# Nanobody variants against a Holliday junction resolvase

The target was the Holliday junction resolvase from Eubacteriales.

Target sequence: MSNKSNGTDFEKEFAQKLSDHGFWVHRMQDNQNGQPFDVIAARDGETLVFDCKDCRSGSFYLRRIEENQKNAMKLWMECGNSEGIFVVRFPDGEAFLMGISDLEEAWSNGIRHIDRGHAKYYGAPLGAWLERIEQL

Starting nanobody sequence: QLQLVESGGGLVQPGGSLRLSCAASGFTFLFHYIAWVRQPHGKGLEYIATIYSLFGKIYYSDSVKGRFTISRDNAKNTLYLQMNSLKPEDTAMYYCARLRNFRSLDISYKGQGTQVTVSS

The predicted pose of the binder on its target:
């Protein structure tokens, strides 16, 4: 089973969860120039962008974040938008949200891969985030 | 229309307390890094306290840690700064600001500010 197939399934599931919580959602199609994020979502005049990582090994290796993606997310933010968010799913099916700045802090602290403990420290569980959105 | 409106500033004696409020409209705090920053007269901006509601992460600068407490009410879209044990060096214009991310101190929007003056 290819990583591309697994990543697409997670992207679809994540996008559906956002849609169920009142977001306008679009999944970005891969093109030959690459893409800086997988999902764009909007609600209440806010636009959020997400990159989904389905980490069957139990770790998300930070070297897998390509320089083009970092540069595109920097330009996105310079245009007045919120920072890009990585959505990392671990083998037990639980997913965590981490901003690109949280991953950069982890890198500066010597961390080269994100395990569940790092995701709890630097980020937040997706379920908890969705519950906060329901209370809006 | 995006707005950040600060209030609660004033004149207070050293050792006193003030509570600042920041009411936001046109966006939702949950999706953003929101901070209190200050600008002493004739100086640059200094970050005081940052909160990212999505993750519940809070940062305080060393100059205020232990004396100031940031909090928010996401349902009211309001940020608070409780300032205790105020010192003359805390005198500044205090702003509520929306940051593009937690680590770069990159402000995407800043309110008009509220003046805090600590003087005997």

All structures and effects on binding were computed, not measured.

## Thr28 to Trp, Asn101 to Leu and Phe102 to Arg

With binder substitutions Thr28 to Trp, Asn101 to Leu and Phe102 to Arg, binding was expected to increase over the start. Trp28 kept the backbone hydrogen bond to target Glu46 and the packing against Leu136, and added a hydrogen bond to Asp44. Position 101 traded target Ser101 for Met77 and Glu78. Where phenylalanine had only grazed target Ser101, Arg102 hydrogen-bonded to it and formed a salt bridge with Glu105. No substitution could be credited alone, and all three entered the parent sequence, the basis for the next variant.

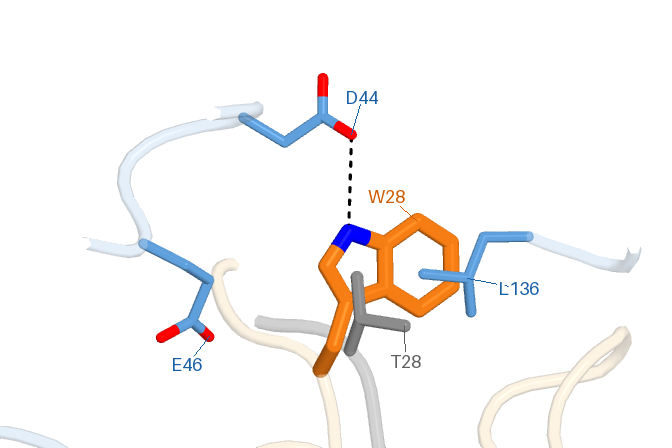
Binder Thr28 (gray) to Trp (orange), with target Asp44, Glu46 and Leu136 in blue. Here and below, any dashes link polar atoms that lie close in one sampled model; the description keeps to bonds found in a majority of the models.

## Leu30 to Asn and Phe55 to Leu

On this prediction, Leu30 to Asn with Phe55 to Leu would make binding far weaker. Leu30 had rested against target Arg132 and Ile133, and Phe55 against target Leu97, Met98, Gly123 and Ala124. The variant could not be placed reliably and was dropped. Polar asparagine may have suited its greasy site poorly, though the two effects were not separated.

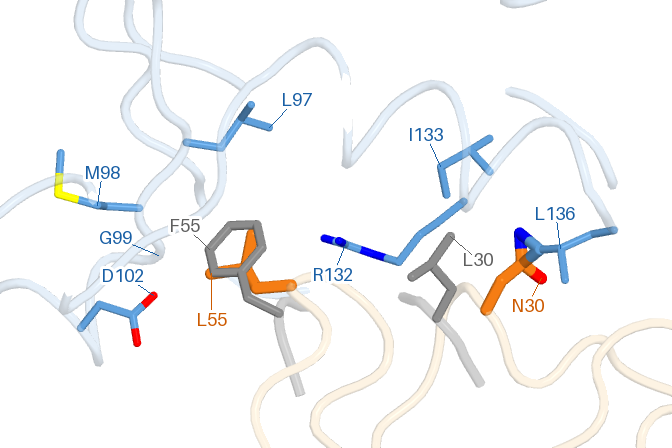
Binder Leu30 to Asn and Phe55 to Leu, with target Leu97, Met98, Arg132 and Ile133.

## Phe27 to Asn

Phe27 to Asn was predicted to reduce affinity sharply and was not kept. Phe27 had only brushed target Glu46, so its contacts did not explain the lack of a credible complex. The ring may instead have supported the binder's own loop.

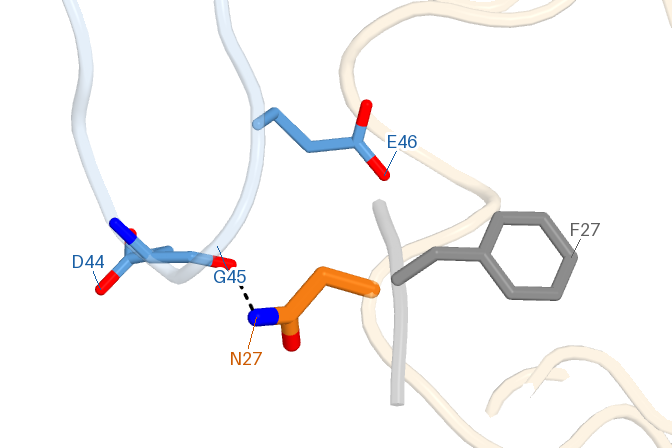
Binder Phe27 to Asn, near target Asp44, Gly45 and Glu46.

## Leu30 to Gln

The Leu30 to Gln form performed far worse in prediction than the parent sequence, which was retained. Leucine had packed against target Arg132 and Ile133, whereas glutamine gave no dependable binding geometry. An amide was probably a poor partner for the hydrocarbon parts of those side chains.

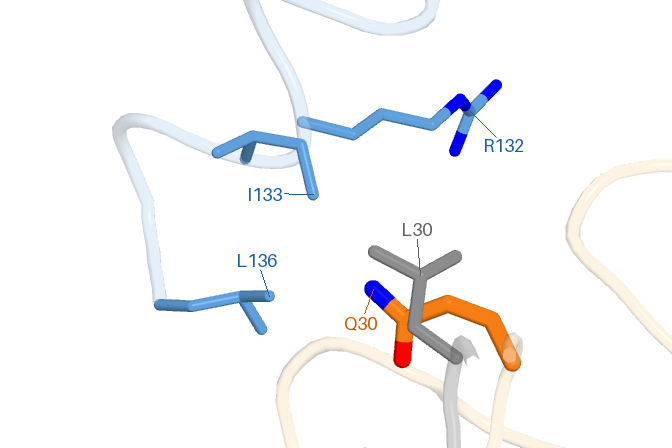
Binder Leu30 to Gln, with target Arg132, Ile133 and Leu136.

## Trp28 to Ser

Trp28 to Ser seemed to hurt predicted binding. Serine preserved the backbone hydrogen bond to target Glu46, which needed no particular side chain, but lost Asp44 and Leu136, presumably for lack of reach. Binder Leu30 and Phe31 also lost some packing. Trp28 stayed.

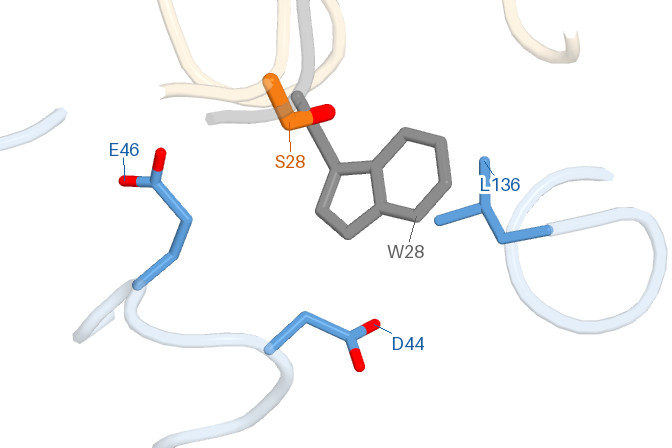
Binder Trp28 to Ser, with target Asp44, Glu46 and Leu136.

## His32 to Tyr and Leu54 to Pro

His32 to Tyr with Leu54 to Pro was computed to be strongly unfavorable. His32 had hydrogen-bonded to target Glu46, and Leu54 had touched target Ile85. No reliable complex emerged, and neither substitution was kept. Tyrosine might have crowded its site, or proline might have distorted the binder's backbone.

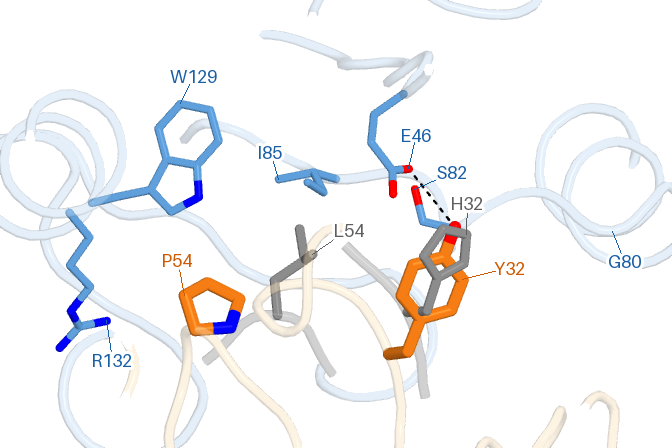
Binder His32 to Tyr and Leu54 to Pro, with target Glu46, Ser82, Ile85 and Trp129.

## Arg102 to Gln

With Arg102 to Gln, binding was expected to stay about level with the parent sequence. Glutamine still packed against and hydrogen-bonded to target Ser101, but lost the bond to its backbone and the salt bridge to Glu105. The charge therefore appeared dispensable, although Arg102 remained in the parent sequence.

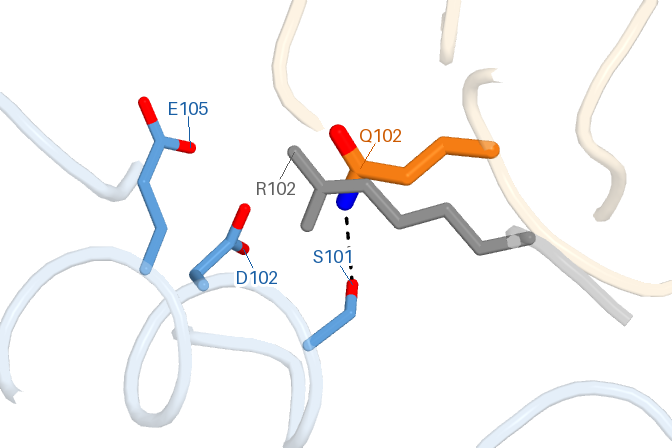
Binder Arg102 to Gln, with target Ser101, Asp102 and Glu105.

## Arg98 to Asp

As modelled, Arg98 to Asp would make binding much weaker. Arginine's marginal contact with target Gly80 could not explain why the variant had no convincing placement. Reversing the charge may have disturbed the binder's loop or repelled acidic target residues. Arg98 was retained.

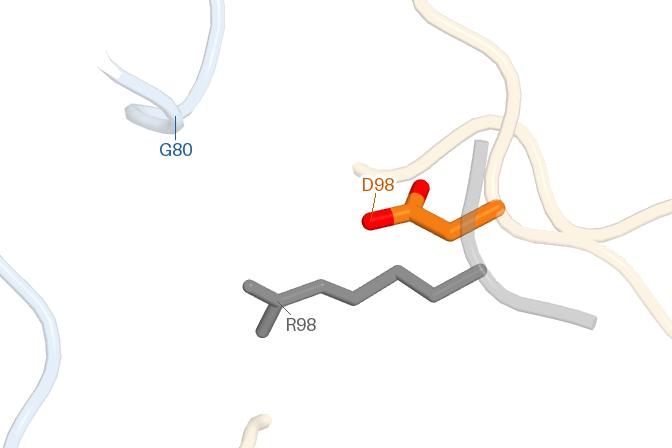
Binder Arg98 to Asp, near target Gly80.

## Leu30 to Trp

Leu30 to Trp was predicted to reduce affinity greatly and was discarded. Leucine's packing against target Arg132 and Ile133 gave way to an uncertain complex. Hydrophobicity alone was apparently insufficient, and the indole was probably too bulky against this target helix.

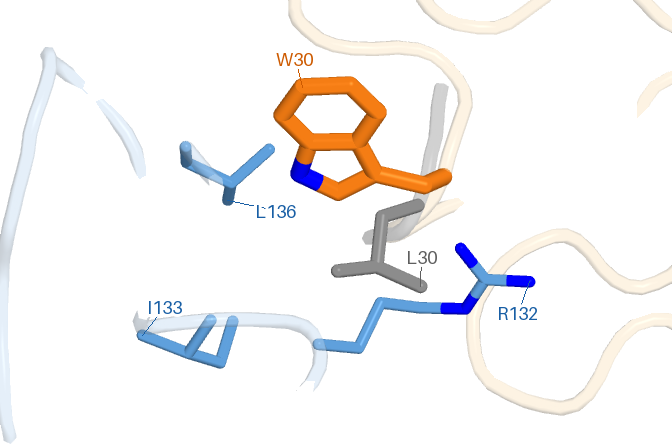
Binder Leu30 to Trp, with target Arg132, Ile133 and Leu136.

## Phe31 to Lys, His32 to Arg and Lys57 to Tyr

The form carrying Phe31 to Lys, His32 to Arg and Lys57 to Tyr performed far worse in prediction. Phe31 had lain against target Glu46, Leu48, Ile133 and Leu136, His32 had bonded to target Glu46, and Lys57 had paired with target Glu105. The variant lacked a trustworthy pose and was set aside. Placing a charge in the largely nonpolar site of Phe31 was one plausible cause.

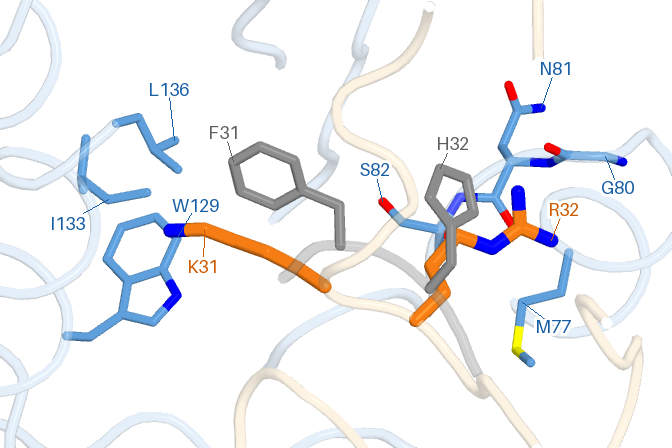
Binder Phe31 to Lys and His32 to Arg, overlaid on the earlier pose, with target Ser82, Ile133 and Leu136.

## Phe29 to Ile

Phe29 to Ile seemed to help predicted binding. Neither side chain touched the target consistently, so the effect was probably indirect, through the binder's internal packing. Binder Leu54 shifted from target Ile85 to Ile133, binder Phe55 picked up Ile85, and binder Asn74 gained a hydrogen bond to target Gln135. Ile29 joined the parent sequence.

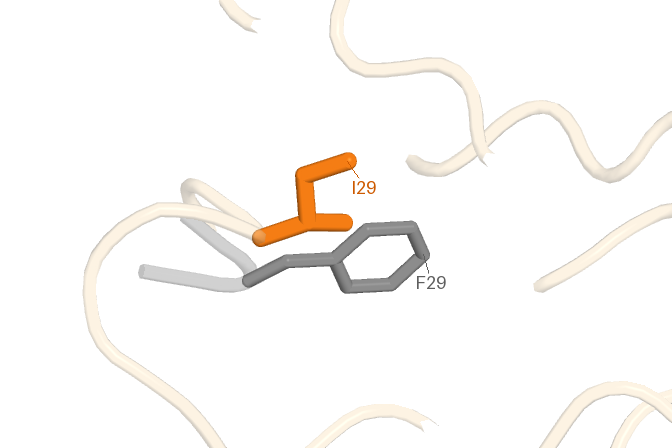
Binder Phe29 to Ile, with no target residue close enough to draw.

## Leu30 to Ile and Arg102 to Lys

With Leu30 to Ile and Arg102 to Lys, binding was expected to decrease. Ile30 kept target Arg132 and Ile133 but lost Leu136. Lys102 preserved the salt bridges to target Asp102 and Glu105 but lost the hydrogen bond to the Ser101 backbone. Either conservative substitution could have mattered, and neither was adopted.

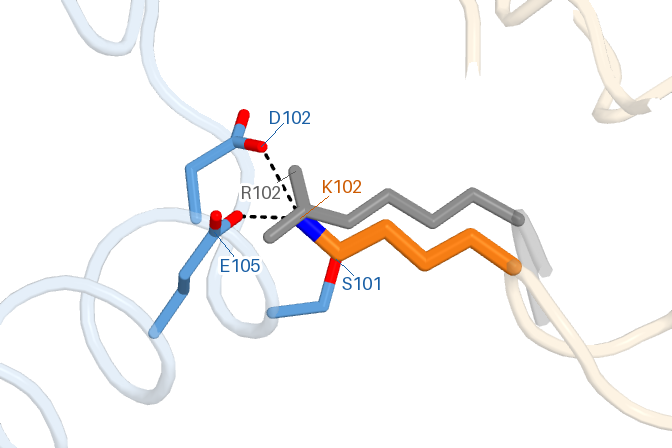
Binder Arg102 to Lys, with target Ser101, Asp102 and Glu105.

## Phe55 to Tyr and Arg102 to Ala

On this prediction, Phe55 to Tyr with Arg102 to Ala would weaken binding. Tyr55 gained hydrogen bonds to target Asp102 and the Gly99 backbone but gave up Ile85, Met98 and Trp129. Ala102 kept none of arginine's contacts. The new bonds apparently did not repay the combined losses, and the parent sequence stood.

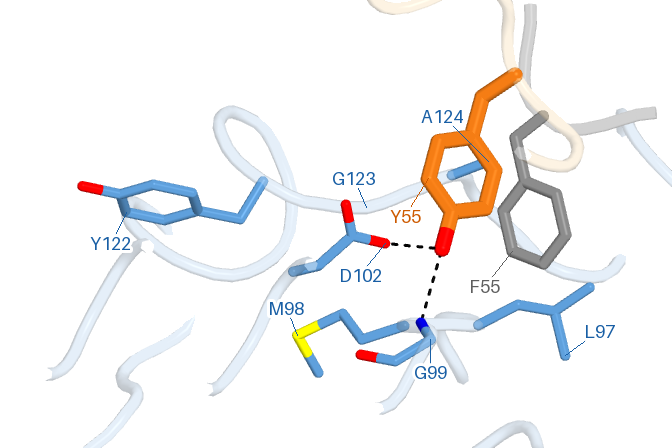
Binder Phe55 to Tyr, with target Leu97, Met98, Gly99 and Asp102.

## Phe55 to Thr

Phe55 to Thr was predicted to enhance affinity and was carried forward. Phenylalanine had covered target Ile85, Leu97, Met98, Ala124 and Trp129, while threonine touched only Gly123. However, binder Leu54 gained target Ile85 and Met98, and binder His32 packed against target Ser82. The smaller residue may have let its neighbors settle better, but other contacts were lost too, leaving that explanation incomplete.

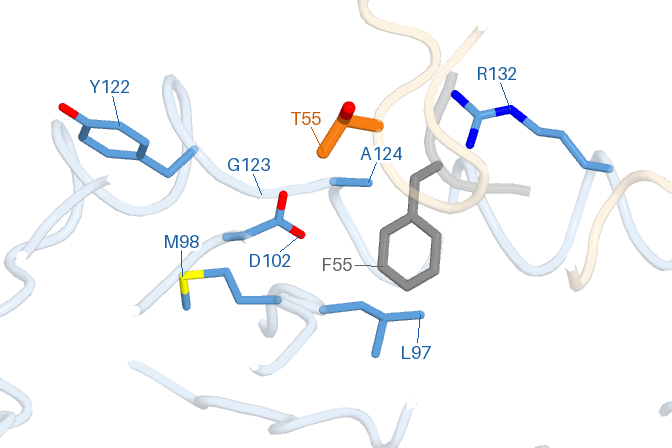
Binder Phe55 to Thr, with target Leu97, Met98, Gly123 and Ala124.

## Trp28 to Arg, Ile58 to Thr and Arg102 to Leu

Together, Trp28 to Arg, Ile58 to Thr and Arg102 to Leu were computed to be very unfavorable. Arg28 still touched target Asp44 and Glu46 but lost the Asp44 hydrogen bond and Leu136 packing. Leu102 abandoned target Ser101, Asp102 and Glu105, while binder position 58 made no lasting contact in either form. Losses at both contact sites probably added up, and the variant was dropped.

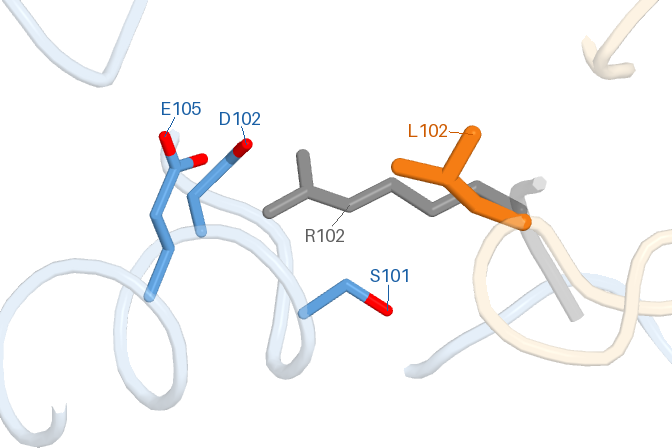
Binder Arg102 to Leu, with target Ser101, Asp102 and Glu105.

## Leu54 to Ile and Leu101 to Phe

With Leu54 to Ile and Leu101 to Phe, the binder performed better in prediction. Ile54 kept target Ile85, Leu97 and the backbone hydrogen bond to Arg132, while losing Met98 and Trp129. Leu101 had scarcely reached target Met77, but Phe101 lay against Met77 and Glu78. The broader ring plausibly covered that helix better, though its contribution was not isolated. Both substitutions entered the parent sequence.

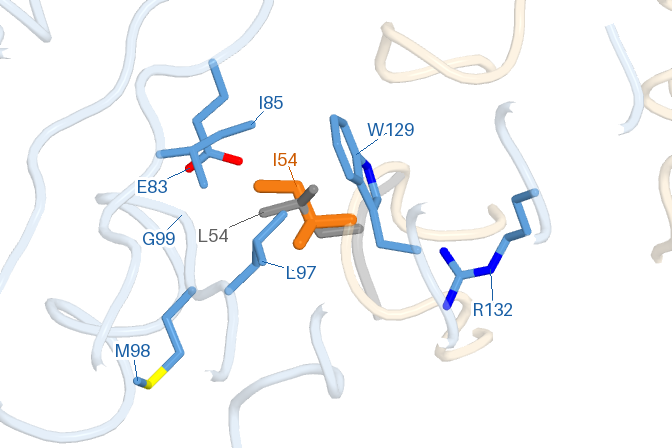
Binder Leu54 to Ile, with target Ile85, Leu97, Met98, Trp129 and Arg132.

## Leu30 to Arg, Phe31 to Trp and Arg100 to His

Leu30 to Arg, Phe31 to Trp and Arg100 to His seemed to hurt predicted binding severely. Leu30 and Phe31 had shared target Ile133 and Leu136, and Arg100 had hydrogen-bonded to the backbone of target Glu78. The variant had no well-defined placement, perhaps because the nonpolar patch could not accept extra charge and bulk. It was not kept.

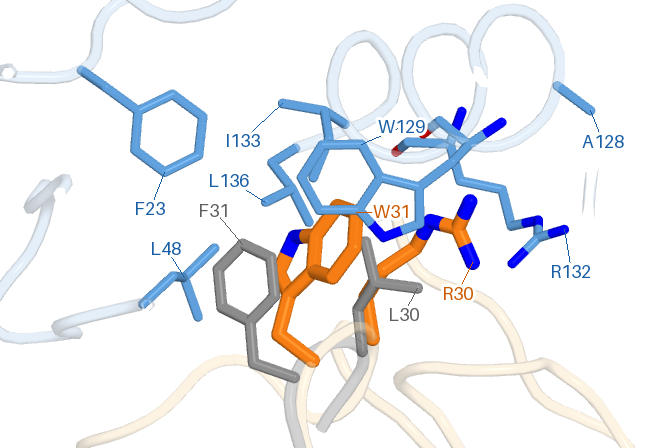
Binder Leu30 to Arg and Phe31 to Trp, overlaid on the earlier pose, with target Phe23, Leu48, Ile133 and Leu136.

## What the predictions favored

The best design overall carried Trp28, Ile29, Ile54, Thr55, Phe101 and Arg102. It was predicted to bind far better than the start, with a confidently modelled interface.

Final sequence: QLQLVESGGGLVQPGGSLRLSCAASGFWILFHYIAWVRQPHGKGLEYIATIYSITGKIYYSDSVKGRFTISRDNAKNTLYLQMNSLKPEDTAMYYCARLRFRRSLDISYKGQGTQVTVSS

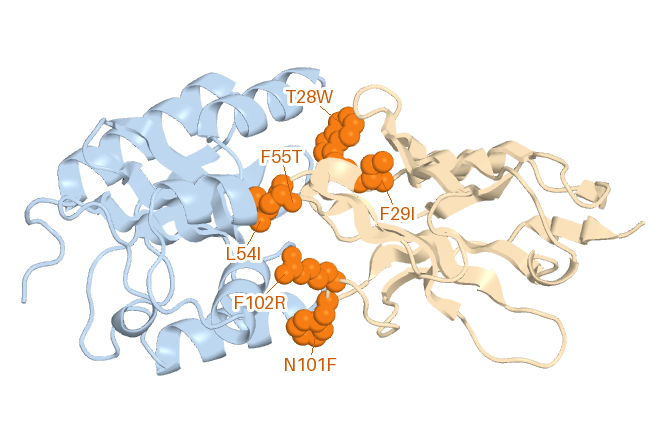
The final complex, with the target pale blue, the binder pale orange and the substituted side chains as orange spheres.

The predictions favored a closely fitted hydrophobic center, with binder Leu30 and Phe31 covering target Phe23, Leu48, Ile133 and Leu136. Beside it, Trp28 supplied reach and a hydrogen bond to target Asp44, while binder His32 and Tyr33 bonded to target Glu46 and Glu83. The preferred binder had an aliphatic residue at 54, a small threonine at 55 and an aromatic ring at 101. Binder position 102 suited a long hydrogen-bonding side chain, either arginine or glutamine.

The predictions argued against polar or oversized residues at binder position 30, serine at 28, asparagine at 27 and aspartate at 98. Those last two, like the gain from Ile29, suggested that residues with little target contact could still shape the interface.